Student: Which surface of the AP2 domain protein from Selenomonas does this 86-residue minibinder cover?

The target sequence is: MMYEDEVGTVYYVAPDGKSAKGRLRYSVYYADQGQTPEVLIGAYPTKKDALDRLEAWARLYDWQRIE

The starting binder is: SEEEIKKEAEELAKKKPEELKKAFKKEAKALLKKKPVSEITDADLELYLFRAVNKVFGPELDDYKVIDKLVEIYLDKFREVVKELS

Tutor: It covers the target's strand around Leu40 and Ile41, the following loop, and a helix bearing Trp57 and Tyr61, along with charged residues such as Asp32, Glu38 and Arg53. The structures and binding effects we discuss are all computed, not measured. Each design alters the best one so far, called the parent.

Student: What happens with binder replacements Lys34 to Ile, Lys55 to Tyr and Tyr64 to Lys?

Tutor: They are predicted to be very harmful. In the parent, the lysines form salt bridges with target Asp32 and Glu38, and Tyr64 rests against target Ile41, Gly42 and Tyr44. Both charges and that ring disappear, and no reliable binding arrangement emerges.

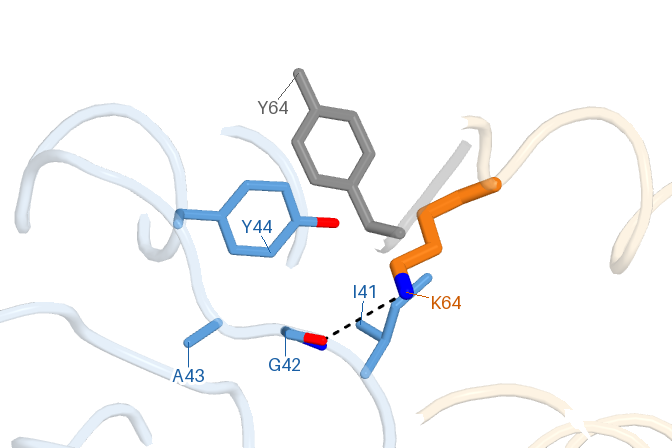
Binder Tyr64 to Lys beside target Ile41, Gly42 and Tyr44, with the old side chain gray, the new orange and the target blue. These views use one predicted model apiece and draw its polar contacts as dashes; the discussion ignores those that don't recur across predictions.

Student: And Arg51 to Ile, Asp62 to Glu and Ile67 to Leu?

Tutor: This set is also predicted to be very harmful. Binder Arg51 lies against target Tyr30 and pairs with Asp32, while binder Asp62 and Ile67 meet target Arg25 and Ile41. Removing arginine's charge is the biggest chemical change, but the new complex is too uncertain to assign blame.

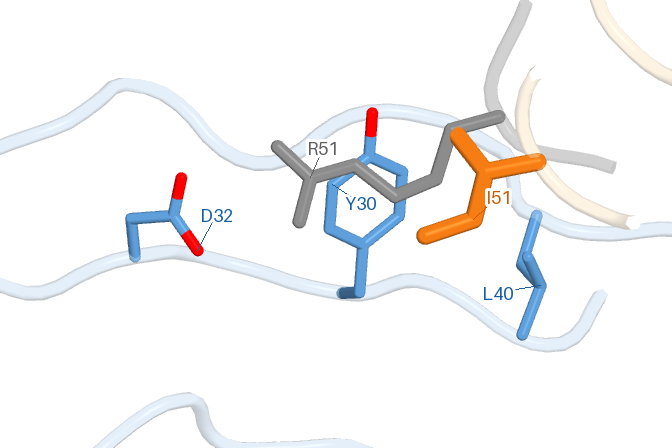
Binder Arg51 to Ile near target Tyr30, Asp32 and Leu40.

Student: What about Ala43 to Val with Glu46 to Gly?

Tutor: The pair is predicted to be harmful. Ala43 sits against target Tyr61, which Glu46 only grazes. Valine and glycine suit helices less well and may unsettle binder helix 3, though the new contacts are unclear.

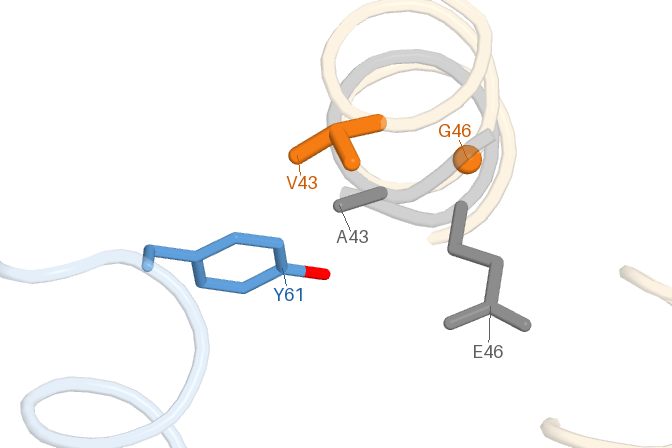
Binder Ala43 to Val and Glu46 to Gly beside target Tyr61.

Student: How do Glu46 to Leu, Leu47 to Met and Tyr64 to Phe fare?

Tutor: Together they are predicted to be strongly harmful. Leu47 nestles among target Leu40, Tyr61 and Trp63. Methionine stays hydrophobic and phenylalanine keeps Tyr64's ring, yet the binder cannot be placed reliably, so exact shape or the lost polar groups may matter.

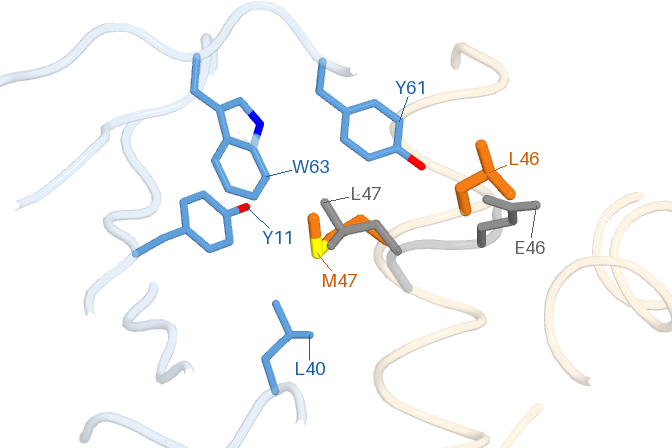
Binder Leu47 to Met and Glu46 to Leu near target Leu40, Tyr61 and Trp63.

Student: And Lys35 to Leu, Glu46 to Lys and Asn54 to Arg?

Tutor: These are predicted to be very harmful, leaving no dependable complex. The parent's Lys35 pairs with target Glu6, and Asn54 hydrogen-bonds to the backbone of target Val39. Leucine has no charge, and arginine may be too long for that close approach.

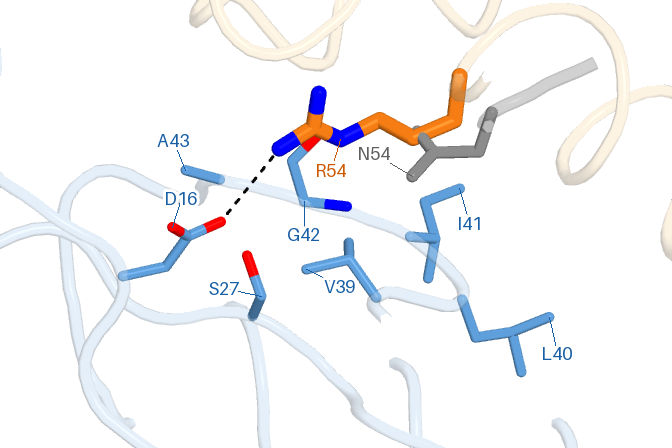
Binder Asn54 to Arg near target Val39, Leu40 and Ile41.

Student: What of Lys34 to Ile, Leu47 to Trp and Lys55 to Leu?

Tutor: Again, the combination is predicted to be very harmful. Both lysines' salt bridges go, and tryptophan may overfill the space by target Leu40, Tyr61 and Trp63, although its placement is uncertain.

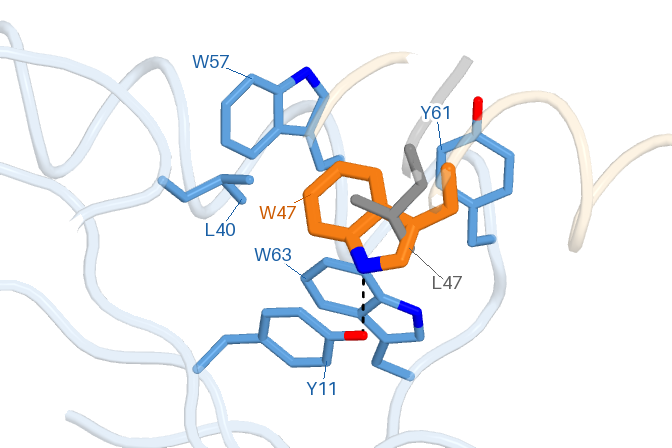
Binder Leu47 to Trp among target Leu40, Tyr61 and Trp63.

Student: How about Lys34 to Val, Phe50 to Arg and Ile67 to Gln?

Tutor: This set is predicted to be helpful and gives the new parent. Gln67, on helix 4, keeps isoleucine's contact with target Ile41 and adds a hydrogen bond to the Leu40 backbone. Binder Asn54 switches its backbone bond from target Val39 to Leu40. Arg50 lies against target Trp57 as phenylalanine does, but loses Ile41 and nears the like-charged Arg53. Val34 keeps target Val7 while giving up Thr9 and Asp32, and binder Lys35 loses its salt bridge. Backbone bonding may outweigh these costs, but no replacement is isolated.

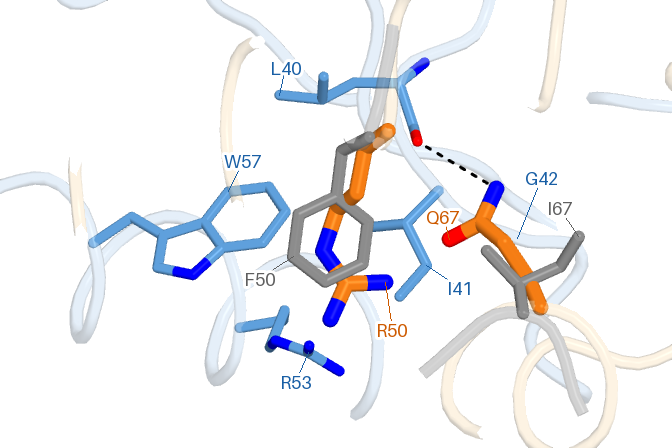
Binder Phe50 to Arg and Ile67 to Gln near target Leu40, Ile41, Arg53 and Trp57.

Student: What follows from Asp44 to Asn, Leu47 to Asn and Arg51 to Tyr?

Tutor: They are predicted to be very harmful, with no trustworthy fit. Asp44 only brushes target Tyr61, so likelier causes are a polar group in Leu47's hydrophobic site and the loss of Arg51's bridge to target Asp32.

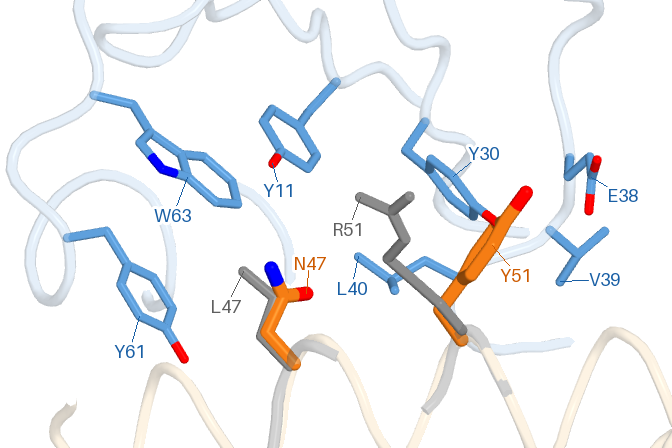
Binder Arg51 to Tyr and Leu47 to Asn, overlaid on the parent's pose, near target Tyr30, Leu40 and Tyr61.

Student: And Leu47 to His with Lys55 to Arg?

Tutor: That pair is predicted to be strongly harmful. In this parent, Lys55 hardly reaches the target, whereas Leu47 contacts target Leu40 and Tyr61. Histidine may be too polar there, though the new geometry is unresolved.

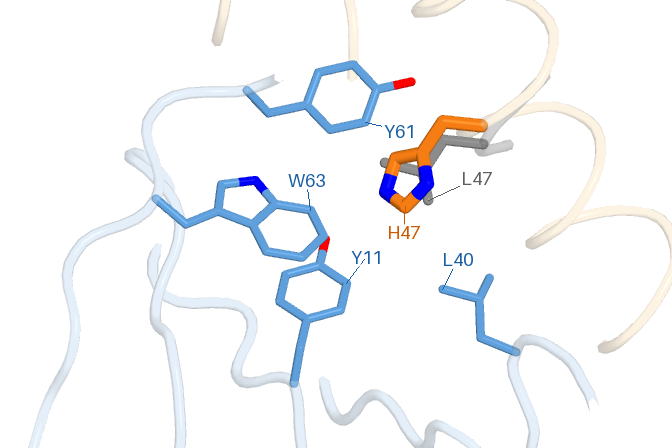
Binder Leu47 to His near target Leu40, Tyr61 and Trp63.

Student: What about Lys16 to His and Glu19 to Lys?

Tutor: They are predicted to be helpful, and both carry forward. These positions, in a binder loop and helix 2, make no lasting target contact before or after, so contacts do not explain the gain.

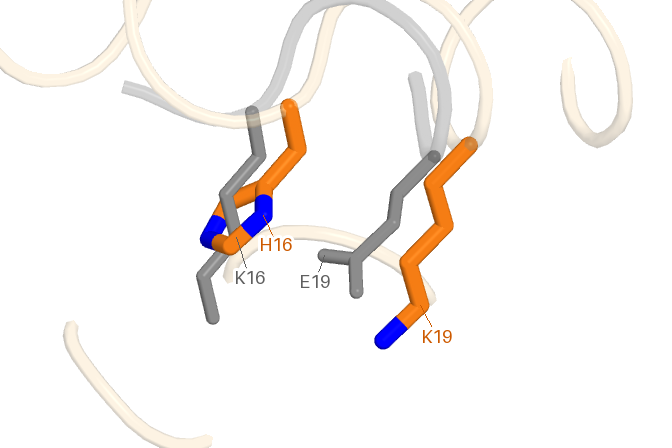
Binder Lys16 to His and Glu19 to Lys, with no target residue close enough to draw.

Student: How do Pro36 to Lys and Glu46 to Asp fare?

Tutor: The two are predicted to be harmful. Binder loop position 36 stays off the target, while Asp46 newly grazes target Trp57 and Tyr61. Binder Lys35 regains target Glu6, but Arg50 loses the contacts with target Leu40 and Ile41 that it has in this parent.

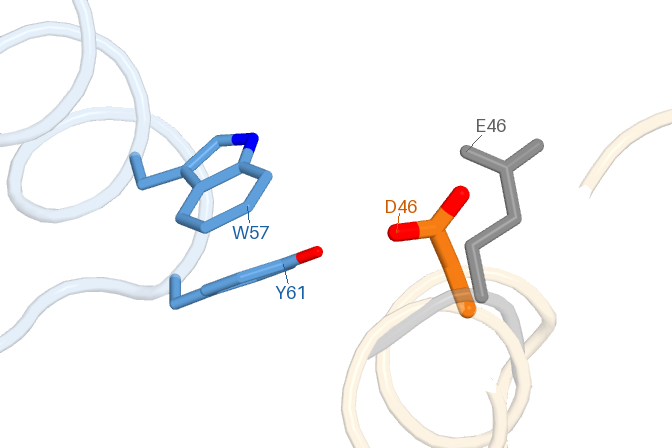
Binder Glu46 to Asp beside target Trp57 and Tyr61.

Student: And Pro36 to Lys and Glu46 to Asp, plus Tyr48 to His?

Tutor: This too is predicted to be harmful. Position 48 has no stable target contact either way. Asp46 hydrogen-bonds to target Tyr61, but Arg50 loses the same packing, and binder Lys55 loses a hydrogen bond to target Tyr30.

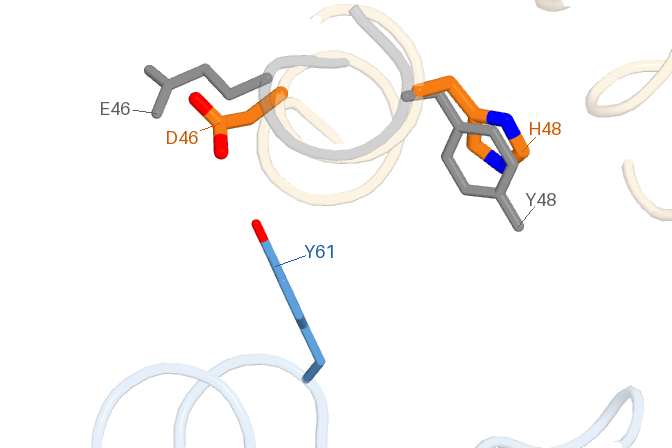
Binder Glu46 to Asp and Tyr48 to His, with target Tyr61.

Student: What of Arg50 to Pro, Asn54 to Glu and Tyr64 to Gln?

Tutor: These are predicted to be very harmful, and no credible complex forms. Proline may kink helix 3, glutamate cannot donate hydrogen bonds as Asn54 can near target Leu40, and glutamine offers target Tyr44 no ring.

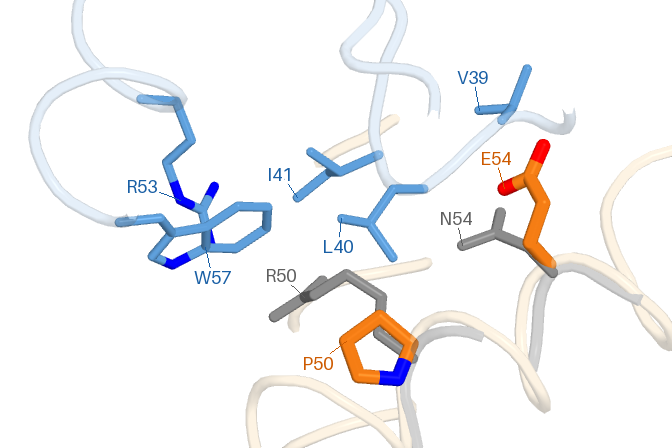
Binder Asn54 to Glu and Arg50 to Pro, overlaid on the parent's pose, near target Leu40, Ile41 and Trp57.

Student: How about Leu47 to Ile, Arg51 to Ile and Tyr64 to Phe?

Tutor: The trio is predicted to be strongly harmful. Arg51's bridge to target Asp32 goes, Leu47 changes shape and Tyr64 loses its hydroxyl. With the binder's position uncertain, their effects cannot be separated.

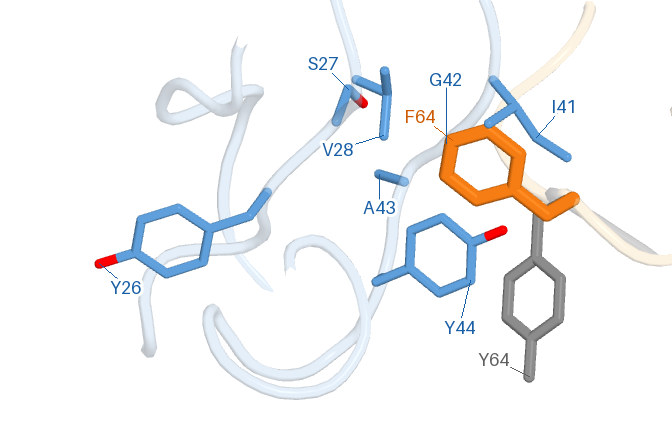
Binder Tyr64 to Phe, overlaid on the parent's pose, near target Ile41, Gly42 and Tyr44.

Student: And Ala43 to Glu, Asp63 to Asn and Tyr64 to Val?

Tutor: They are predicted to be very harmful. Glu43 keeps alanine's contacts with target Leu60 and Tyr61, and position 63 loses only a faint touch. Val64 keeps tyrosine's neighbors but loses the backbone bond to target Gly42. Binder Asn54, Lys55 and Asp62 also lose polar links, suggesting a shifted fit.

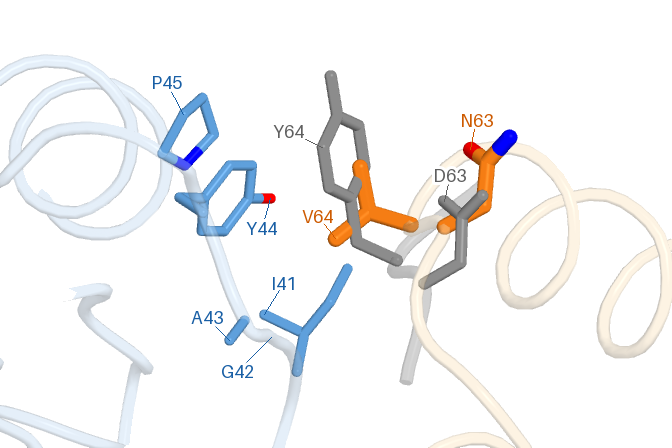
Binder Tyr64 to Val and Asp63 to Asn near target Ile41, Gly42 and Tyr44.

Student: What happens with Ser38 to Glu and Glu46 to Asp?

Tutor: This pairing is predicted to be very harmful. Binder loop position 38 stays off the target, and Asp46 just brushes target Trp57. Binder Arg50 and Tyr64 both lose target Ile41, and Arg50 also loses Leu40, which may loosen the hold on the strand.

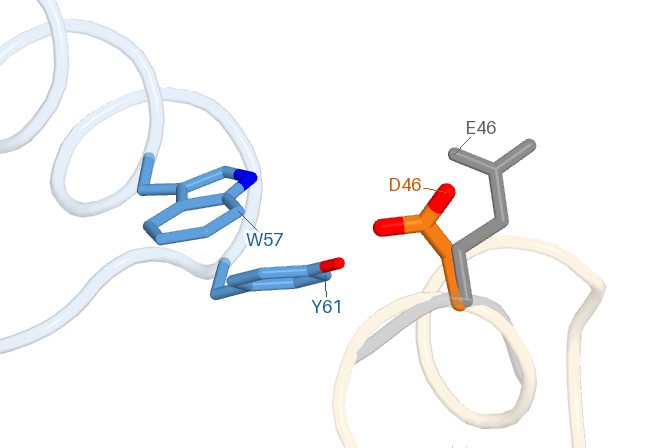
Binder Glu46 to Asp near target Trp57 and Tyr61.

Student: What about Ala30 to Lys, Pro36 to Lys and Tyr74 to Met?

Tutor: These are predicted to be very helpful, and all enter the parent. Unlike alanine, Lys30 reaches from helix 2 to form a salt bridge with target Asp32. Positions 36 and 74 remain off the interface, while binder Val34 and Asn54 gain packing against target Glu6 and Leu40. The bridge is a plausible cause, but is not isolated. Arg50 loses its strand packing here too, so that loss alone is a poor explanation for earlier setbacks.

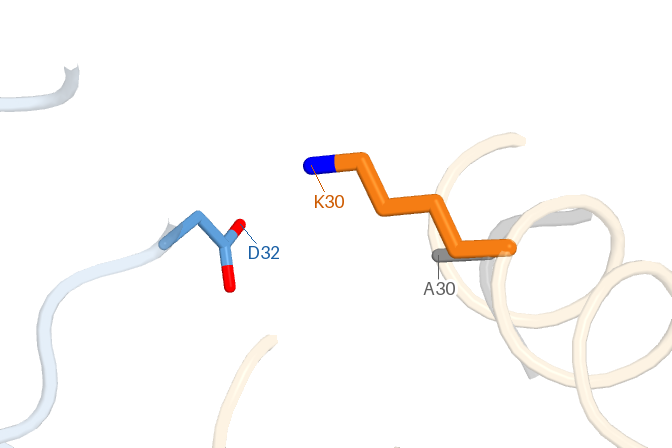
Binder Ala30 to Lys beside target Asp32.

Student: And Ala43 to Lys, Arg51 to Tyr and Gln67 to Ile?

Tutor: The set is predicted to be very harmful, with no reliable placement. It removes Arg51's salt bridge and Gln67's bond to the target Leu40 backbone, and lysine may crowd target Leu60 and Tyr61.

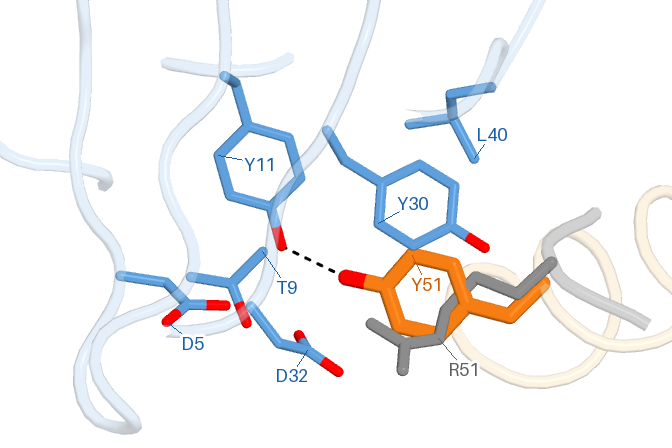
Binder Arg51 to Tyr near target Tyr30, Asp32 and Leu40.

Student: Which design is best overall?

Tutor: The one combining Lys16 to His, Glu19 to Lys, Ala30 to Lys, Lys34 to Val, Pro36 to Lys, Phe50 to Arg, Ile67 to Gln and Tyr74 to Met. It is predicted to be far better than the start, with a confidently modelled interface.

Its sequence is: SEEEIKKEAEELAKKHPEKLKKAFKKEAKKLLKVKKVSEITDADLELYLRRAVNKVFGPELDDYKVQDKLVEIMLDKFREVVKELS

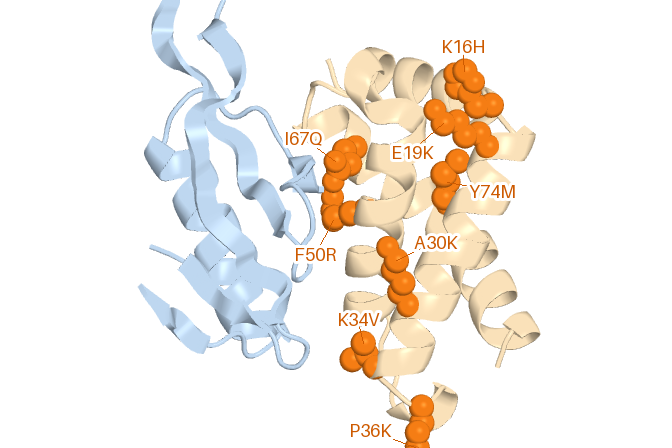
The whole final complex, with the target pale blue, the binder pale orange and side chains that differ from the start as orange spheres.

Student: So what does this target want from a binder?

Tutor: The predictions favor leucine at binder position 47 against target Leu40, Tyr61 and Trp63, alanine at 43 by target Leu60 and Tyr61, and tyrosine at 64 against target Ile41, Gly42 and Tyr44. They favor amides at 54 and 67 that bond to the target's Leu40 backbone, and positive side chains at 30 and 51 for target Asp32. Binder Lys55 and Asp68 complement target Glu38 and Arg53, while binder Val34 and Arg50 cover target Val7 and Trp57.

They disfavor every design replacing binder Ala43, Glu46, Leu47, Arg51, Asn54, Lys55 or Tyr64, even with similar chemistry. Because those replacements all come in groups, the evidence counts against the combinations more firmly than against any single change.